Q: A tyrosine on one of the target's helices lies against the binder's CDR3 loop. The target is an Hpt domain-containing protein from Butyrivibrio, and the binder is a nanobody, numbered sequentially along its chain.

Target: MDINKIISQIKEIEGTDIETALSYCADDEEIYVETVQDFIEDDRGSAVNEAFIQEDIDSYHINAHALKNLCYTIGLVPLGDKAKELDDAAKAGDFGYIKAHNDELMKAYTDTVSRLTAILNK

Starting nanobody: QVQLQESGGGLVQAGGSLRLSCAASGYIDDIAPMAWYRQAPGKEREFVAAIFANGLTHYADSVKGRFTISRDNAKNTVYLQMNSLKPEDTAVYYCAAIVFPTPDGEFYWGQGTQVTVSS

Computed backbone of the complex, before any changes:
Amino acid sequence: MDINKIISQIKEIEGTDIETALSYCADDEEIYVETVQDFIEDDRGSAVNEAFIQEDIDSYHINAHALKNLCYTIGLVPLGDKAKELDDAAKAGDFGYIKAHNDELMKAYTDTVSRLTAILNK
Amino acid sequence: QVQLQESGGGLVQAGGSLRLSCAASGYIDDIAPMAWYRQAPGKEREFVAAIFANGLTHYADSVKGRFTISRDNAKNTVYLQMNSLKPEDTAVYYCAAIVFPTPDGEFYWGQGTQVTVSS
């Protein structure tokens, strides 16, 4: 695994803030990459979408909130912002907003995970 | 506002064990990343262990295999089980939590608890 190549490729993802995220990992690039691997394996976006399918707004809140925190921990700011937006809607009881925007979150999540997976498999 | 309270420090013989606790109060989500740092006299604060929202744990090389971080989300409490203690582990141990009201996380620190390992 080439840590320097992986870091450099993750930096190319638009809006990513790796420098801040590294500070959460004690400035250790190997810990950061391991945290990205665990983000992929956790697959929190699937849990968010399952809550959406079940129309379970409490579960949606729990999982969208977790997704936001996981994204910010590894510096995926745009994806984290989308998760935060929908988590705020869940906290406000606004399932209509969630119905209108959940597909945008799922596409952004899937695209991001696909890109990270490709980066980590090199 | 988050407040962190460490406990469990003390004096122990080399080879012994201690368990540190860090209780969070105020608003802290059960998924916030939490960590232990330590600072020995005359040294910079250094990373010891972290636990992330998804249960992922990380350890500094110097403590790997001897220390275990764990979390009780129902109590908003993080623990550090320290086994096989060495005099080099002597330090003030600090609990930290990272909260994300924005993409730039904010660190919150406890006051520290002293661990002293005698030879």

How do the two meet?

A: All structures and outcomes here are model predictions, not experimental results. That tyrosine, target Y24, touches binder I98, F100, G105 and F107, while CDR2 lies across target T35, D38 and L70. Each variant is built on and compared with the parent sequence, the best design so far.

Q: Binder F100 rests against target Y24, N69, Y72 and T73, and its backbone hydrogen-bonds to K68. Which way does predicted binding move with F to N at position 100?

A: Downward, and no reliable pose emerges. A small polar amide probably cannot replace a ring that lies against two tyrosines. F100 stays.

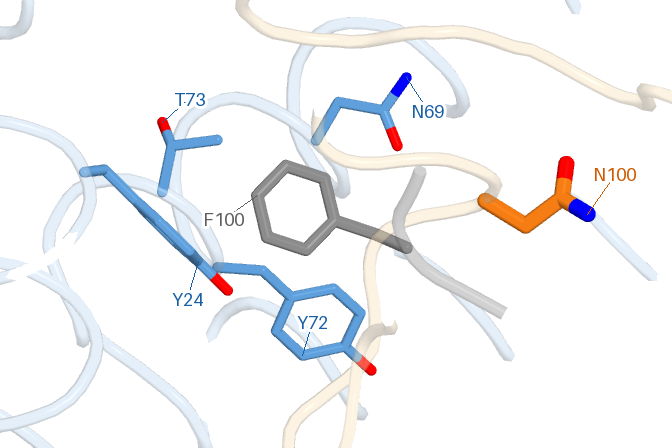
F to N at position 100, with the old side chain gray, the new one orange, and target Y24, N69, Y72 and T73 blue. These views use one predicted model apiece and draw its polar contacts as dashes; the text counts only contacts that most of the models share.

Q: In CDR1, D29 grazes target H65. With D to Y at position 29, does the modelled binder hold on any differently?

A: Yes, it loses much of its predicted hold and has no dependable placement, so D29 stays. So light a contact doesn't explain so large a drop.

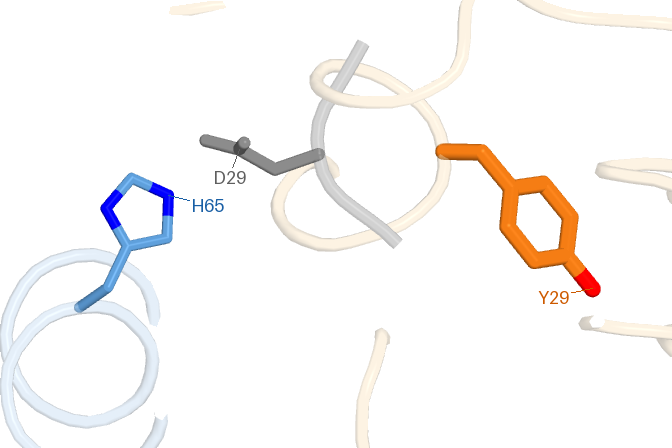
D to Y at position 29 near target H65, with the variant laid onto the parent's pose.

Q: Binder T102 brushes target Y72, which F100 also contacts. Tell me whether F to S at position 100 with T to L at position 102 gains or loses predicted affinity.

A: It loses a great deal in the prediction, and neither swap is kept. The pose is uncertain. Removing the ring again is a plausible cause, though leucine's share can't be separated.

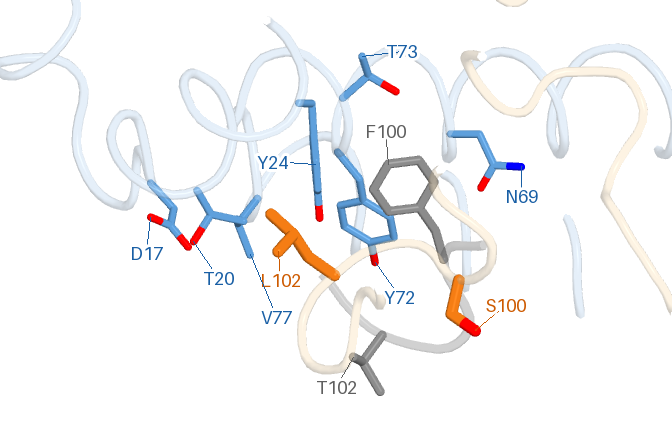
F to S at position 100 and T to L at position 102, near target Y24, N69, Y72 and T73.

Q: Binder F107 leans on target Y24. Does F to W at position 107 strengthen predicted binding?

A: Yes, computed binding strengthens, and W107 joins the parent sequence. It contacts target S23 as well as Y24, so the larger ring probably covers more of that helix.

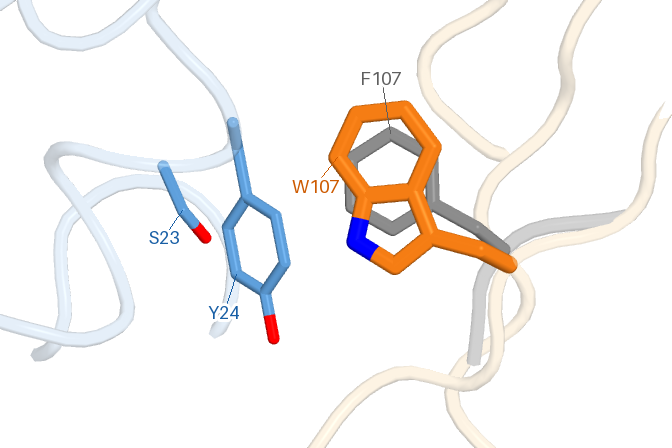
F to W at position 107, beside target S23 and Y24.

Q: The backbone of binder I31 hydrogen-bonds to target H65 and N69, and binder F52 sits against target T35 and T73. Should I expect I to L at position 31 with F to R at position 52 to boost binding?

A: No, expect a decline; both are dropped. L31 and R52 only skim the target, and binder D30 loses its salt bridge to target K68. Arginine may fit the threonines poorly, or leucine may shift CDR1.

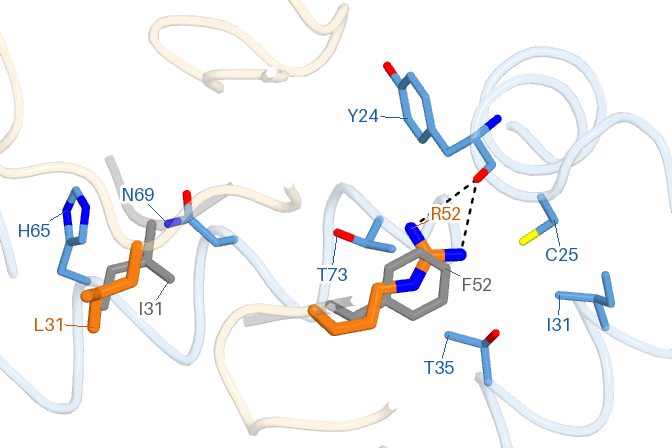
I to L at position 31 and F to R at position 52, near target T35, H65, N69 and T73.

Q: Binder G105 makes a backbone hydrogen bond to target Y24. In which direction does G to M at position 105 send predicted binding?

A: Steeply downward, with no trustworthy pose. The loop may need glycine's small size or backbone freedom to make that bond. G105 stays.

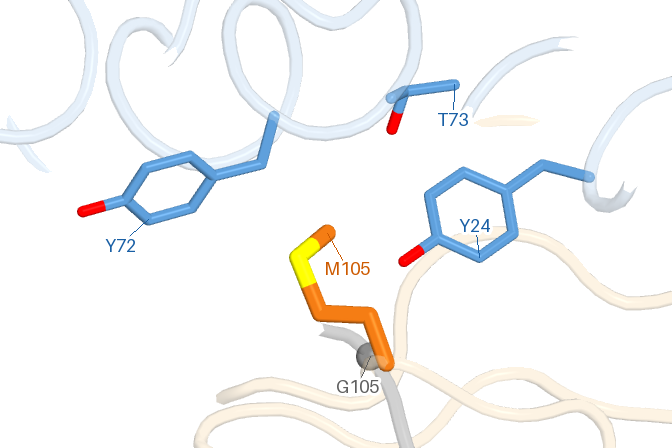
G to M at position 105, with target Y24, Y72 and T73.

Q: In CDR2, N54 contacts target L70. If we swap N to T at position 54, does the modelled hold change?

A: Yes, it is predicted to hold on better, and T54 is kept. It hydrogen-bonds to target D38 and fits against D38, D42 and L70, though binder H58 loses its bond to target T35. Threonine's hydroxyl and methyl seem suited to this partly acidic, partly greasy spot.

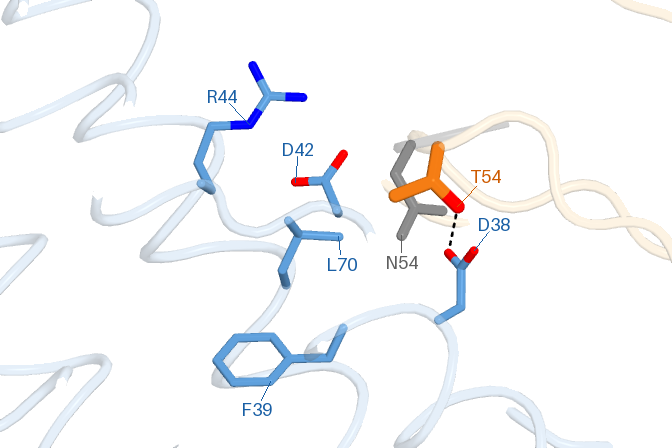
N to T at position 54, among target D38, D42 and L70.

Q: Binder P33 grazes target T73, and binder D104 lies near the like charge of target D17. Does P to F at position 33 with D to V at position 104 gain or lose predicted affinity?

A: It gains in the prediction, and both carry forward. F33 settles against target Y24 and T73, while V104 brushes T20 and Y24. Binder H58 regains its bond to target T35, and binder I98 leaves Y24. Added packing, relief of repulsion or both could be responsible.

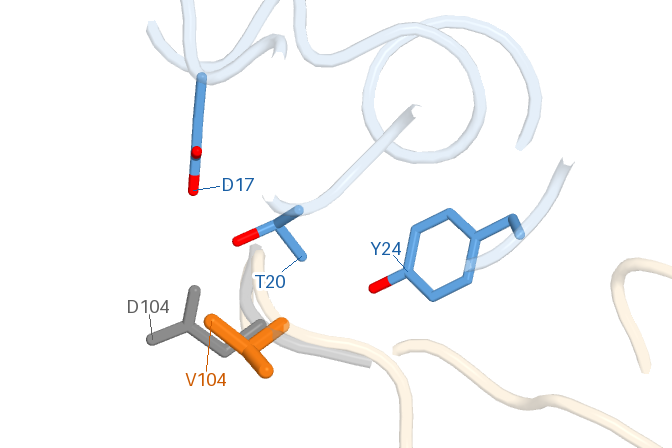
D to V at position 104, near target D17, T20 and Y24.

Q: A53 in CDR2 has no consistent target contact. Does A to L at position 53 strengthen modelled binding?

A: Yes, it is predicted to, and L53 enters the parent sequence. It reaches target A66, N69 and L70, probably filling space alanine leaves empty, although binder L56 slips off target T35.

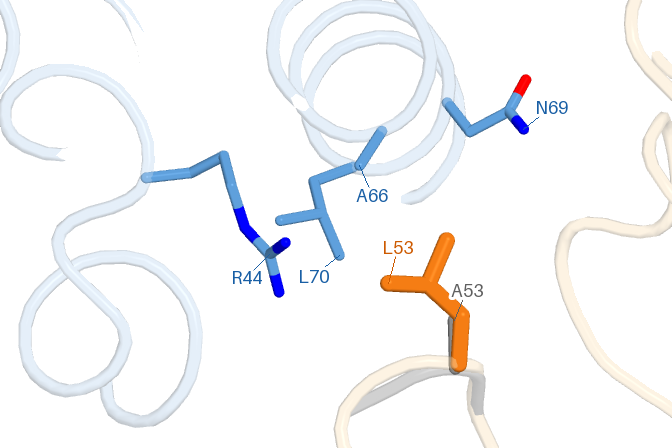
A to L at position 53, with target A66, N69 and L70.

Q: Binder W107 now rests on target Y24. Should I expect a boost from W to M at position 107?

A: No, expect a large decline, so W107 stays. Methionine finds no lasting contact. Binder F47 also leaves target A26, T54 leaves target D42, and H58 loses its bond to target E34. An aromatic ring here may steady the whole interface.

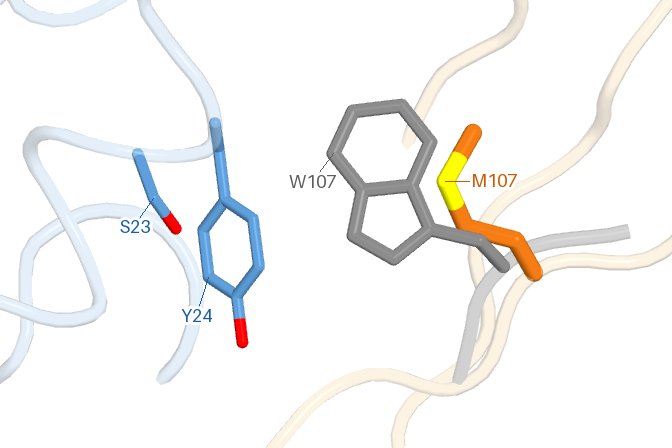
W to M at position 107, beside target S23 and Y24.

Q: In CDR1, F33 lies against target Y24 and T73. Which way, if any, does F to N at position 33 move predicted binding?

A: There is no clear change, and F33 stays. N33 hydrogen-bonds to target T73, while binder F52 and I98 pick up target C25 and Y24 respectively. These contacts may offset the missing ring.

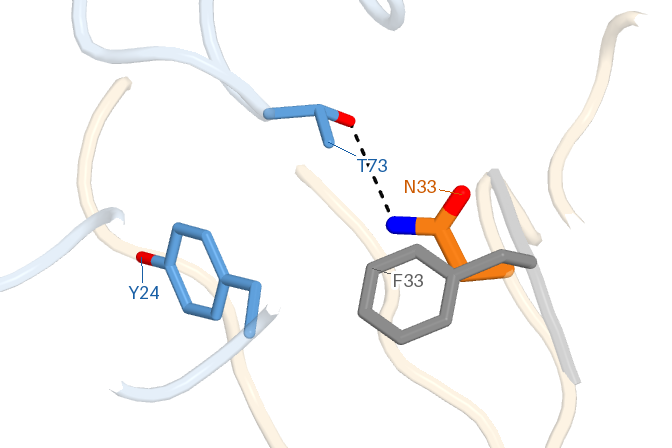
F to N at position 33, with target Y24 and T73.

Q: In CDR2, L56 touches target D38. With L to T at position 56, does the modelled binder hold on differently?

A: Yes, its predicted hold weakens, so L56 stays. T56 touches and hydrogen-bonds to D38, but binder T54 loses its own bond there. The swap seems to give up nonpolar bulk merely to relocate a hydrogen bond.

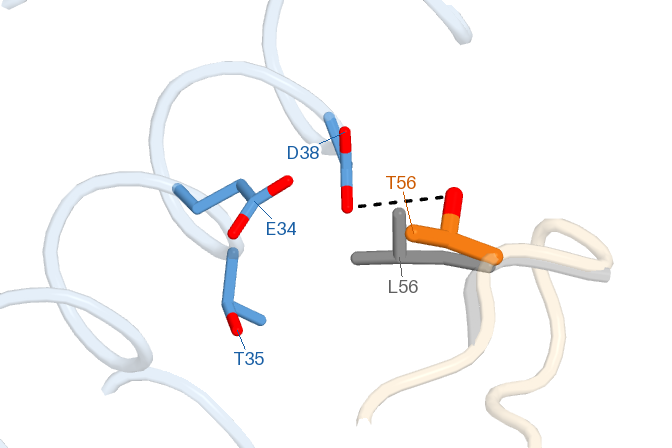
L to T at position 56, near target E34, T35 and D38.

Q: Binder I98 now lacks a stable target contact. Tell me whether I to V at position 98 gains or loses predicted affinity.

A: It gains predicted affinity, and V98 is kept. Valine just grazes target Y24, binder L56 returns to target T35, and binder F33 leaves target T73. A shorter side chain may let its neighbours settle, but the contacts offer no clear explanation.

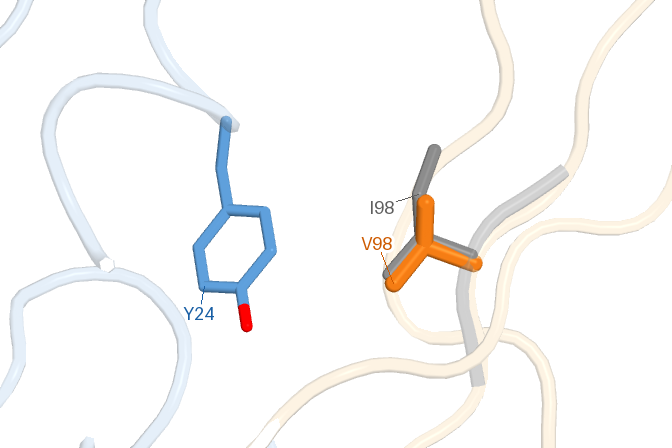
I to V at position 98, beside target Y24.

Q: Binder G105 still hydrogen-bonds to target Y24 through its backbone. Does G to F at position 105 strengthen predicted binding?

A: No, computed binding gets far weaker, and G105 remains. As with methionine, no convincing pose appears, suggesting that the loop cannot accommodate bulk here.

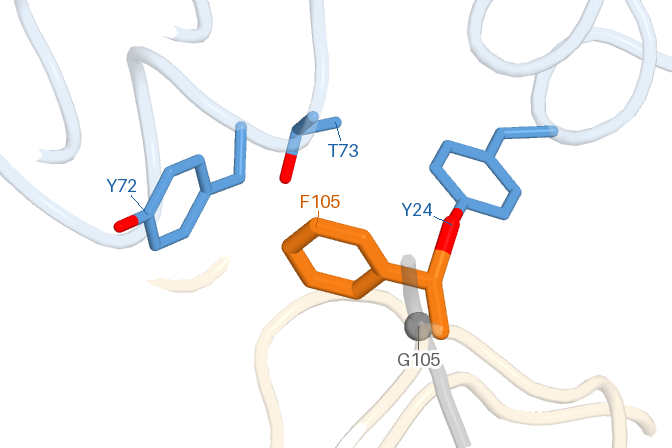
G to F at position 105, with target Y24, Y72 and T73.

Q: In CDR3, P103 sits against target Y72 and V77. Should I expect P to M at position 103 to boost binding?

A: No, expect about the same; the parent sequence keeps P103. Methionine touches the same residues, so either nonpolar side chain seems adequate.

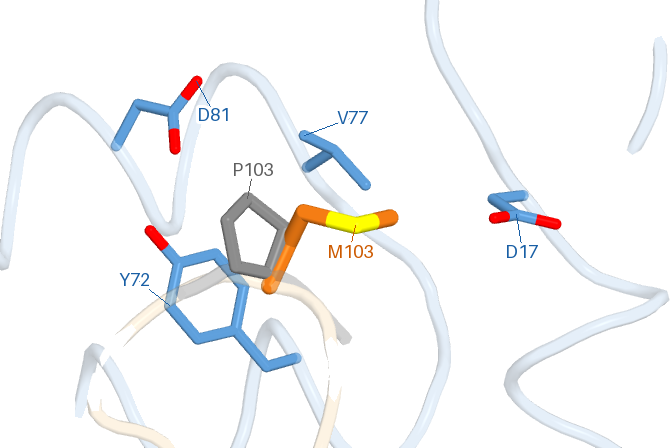
P to M at position 103, near target Y72 and V77.

Q: Which design ranks highest overall?

A: The one carrying F33, L53, T54, V98, V104 and W107. It ranks far above the start, and its interface is predicted with confidence.

Its sequence: QVQLQESGGGLVQAGGSLRLSCAASGYIDDIAFMAWYRQAPGKEREFVAAIFLTGLTHYADSVKGRFTISRDNAKNTVYLQMNSLKPEDTAVYYCAAVVFPTPVGEWYWGQGTQVTVSS

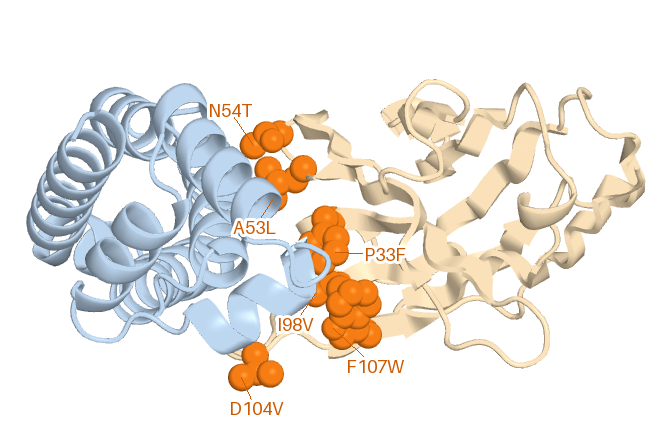
The whole final complex, with the target pale blue, the binder pale orange and side chains that differ from the start as orange spheres.

Q: What does this target want from a binder?

A: Around target Y24, the predictions favor aromatic rings and a compact loop: binder F100, tryptophan over phenylalanine at 107, glycine at 105 and valine over isoleucine at 98.

In CDR2, they favor leucine at 53 against target A66 and L70, threonine at 54 bonding to target D38, and leucine at 56. Binder F52 and H58 complete that face around target T35. Binder position 33 accepts phenylalanine or asparagine, and 103 accepts proline or methionine. An uncharged residue at 104 may help near target D17, though that swap is never tested alone.

The predictions argue against small polar residues at binder position 100, bulk at 105, methionine at 107, tyrosine at 29, threonine at 56 alongside T54, and leucine at 31 combined with arginine at 52.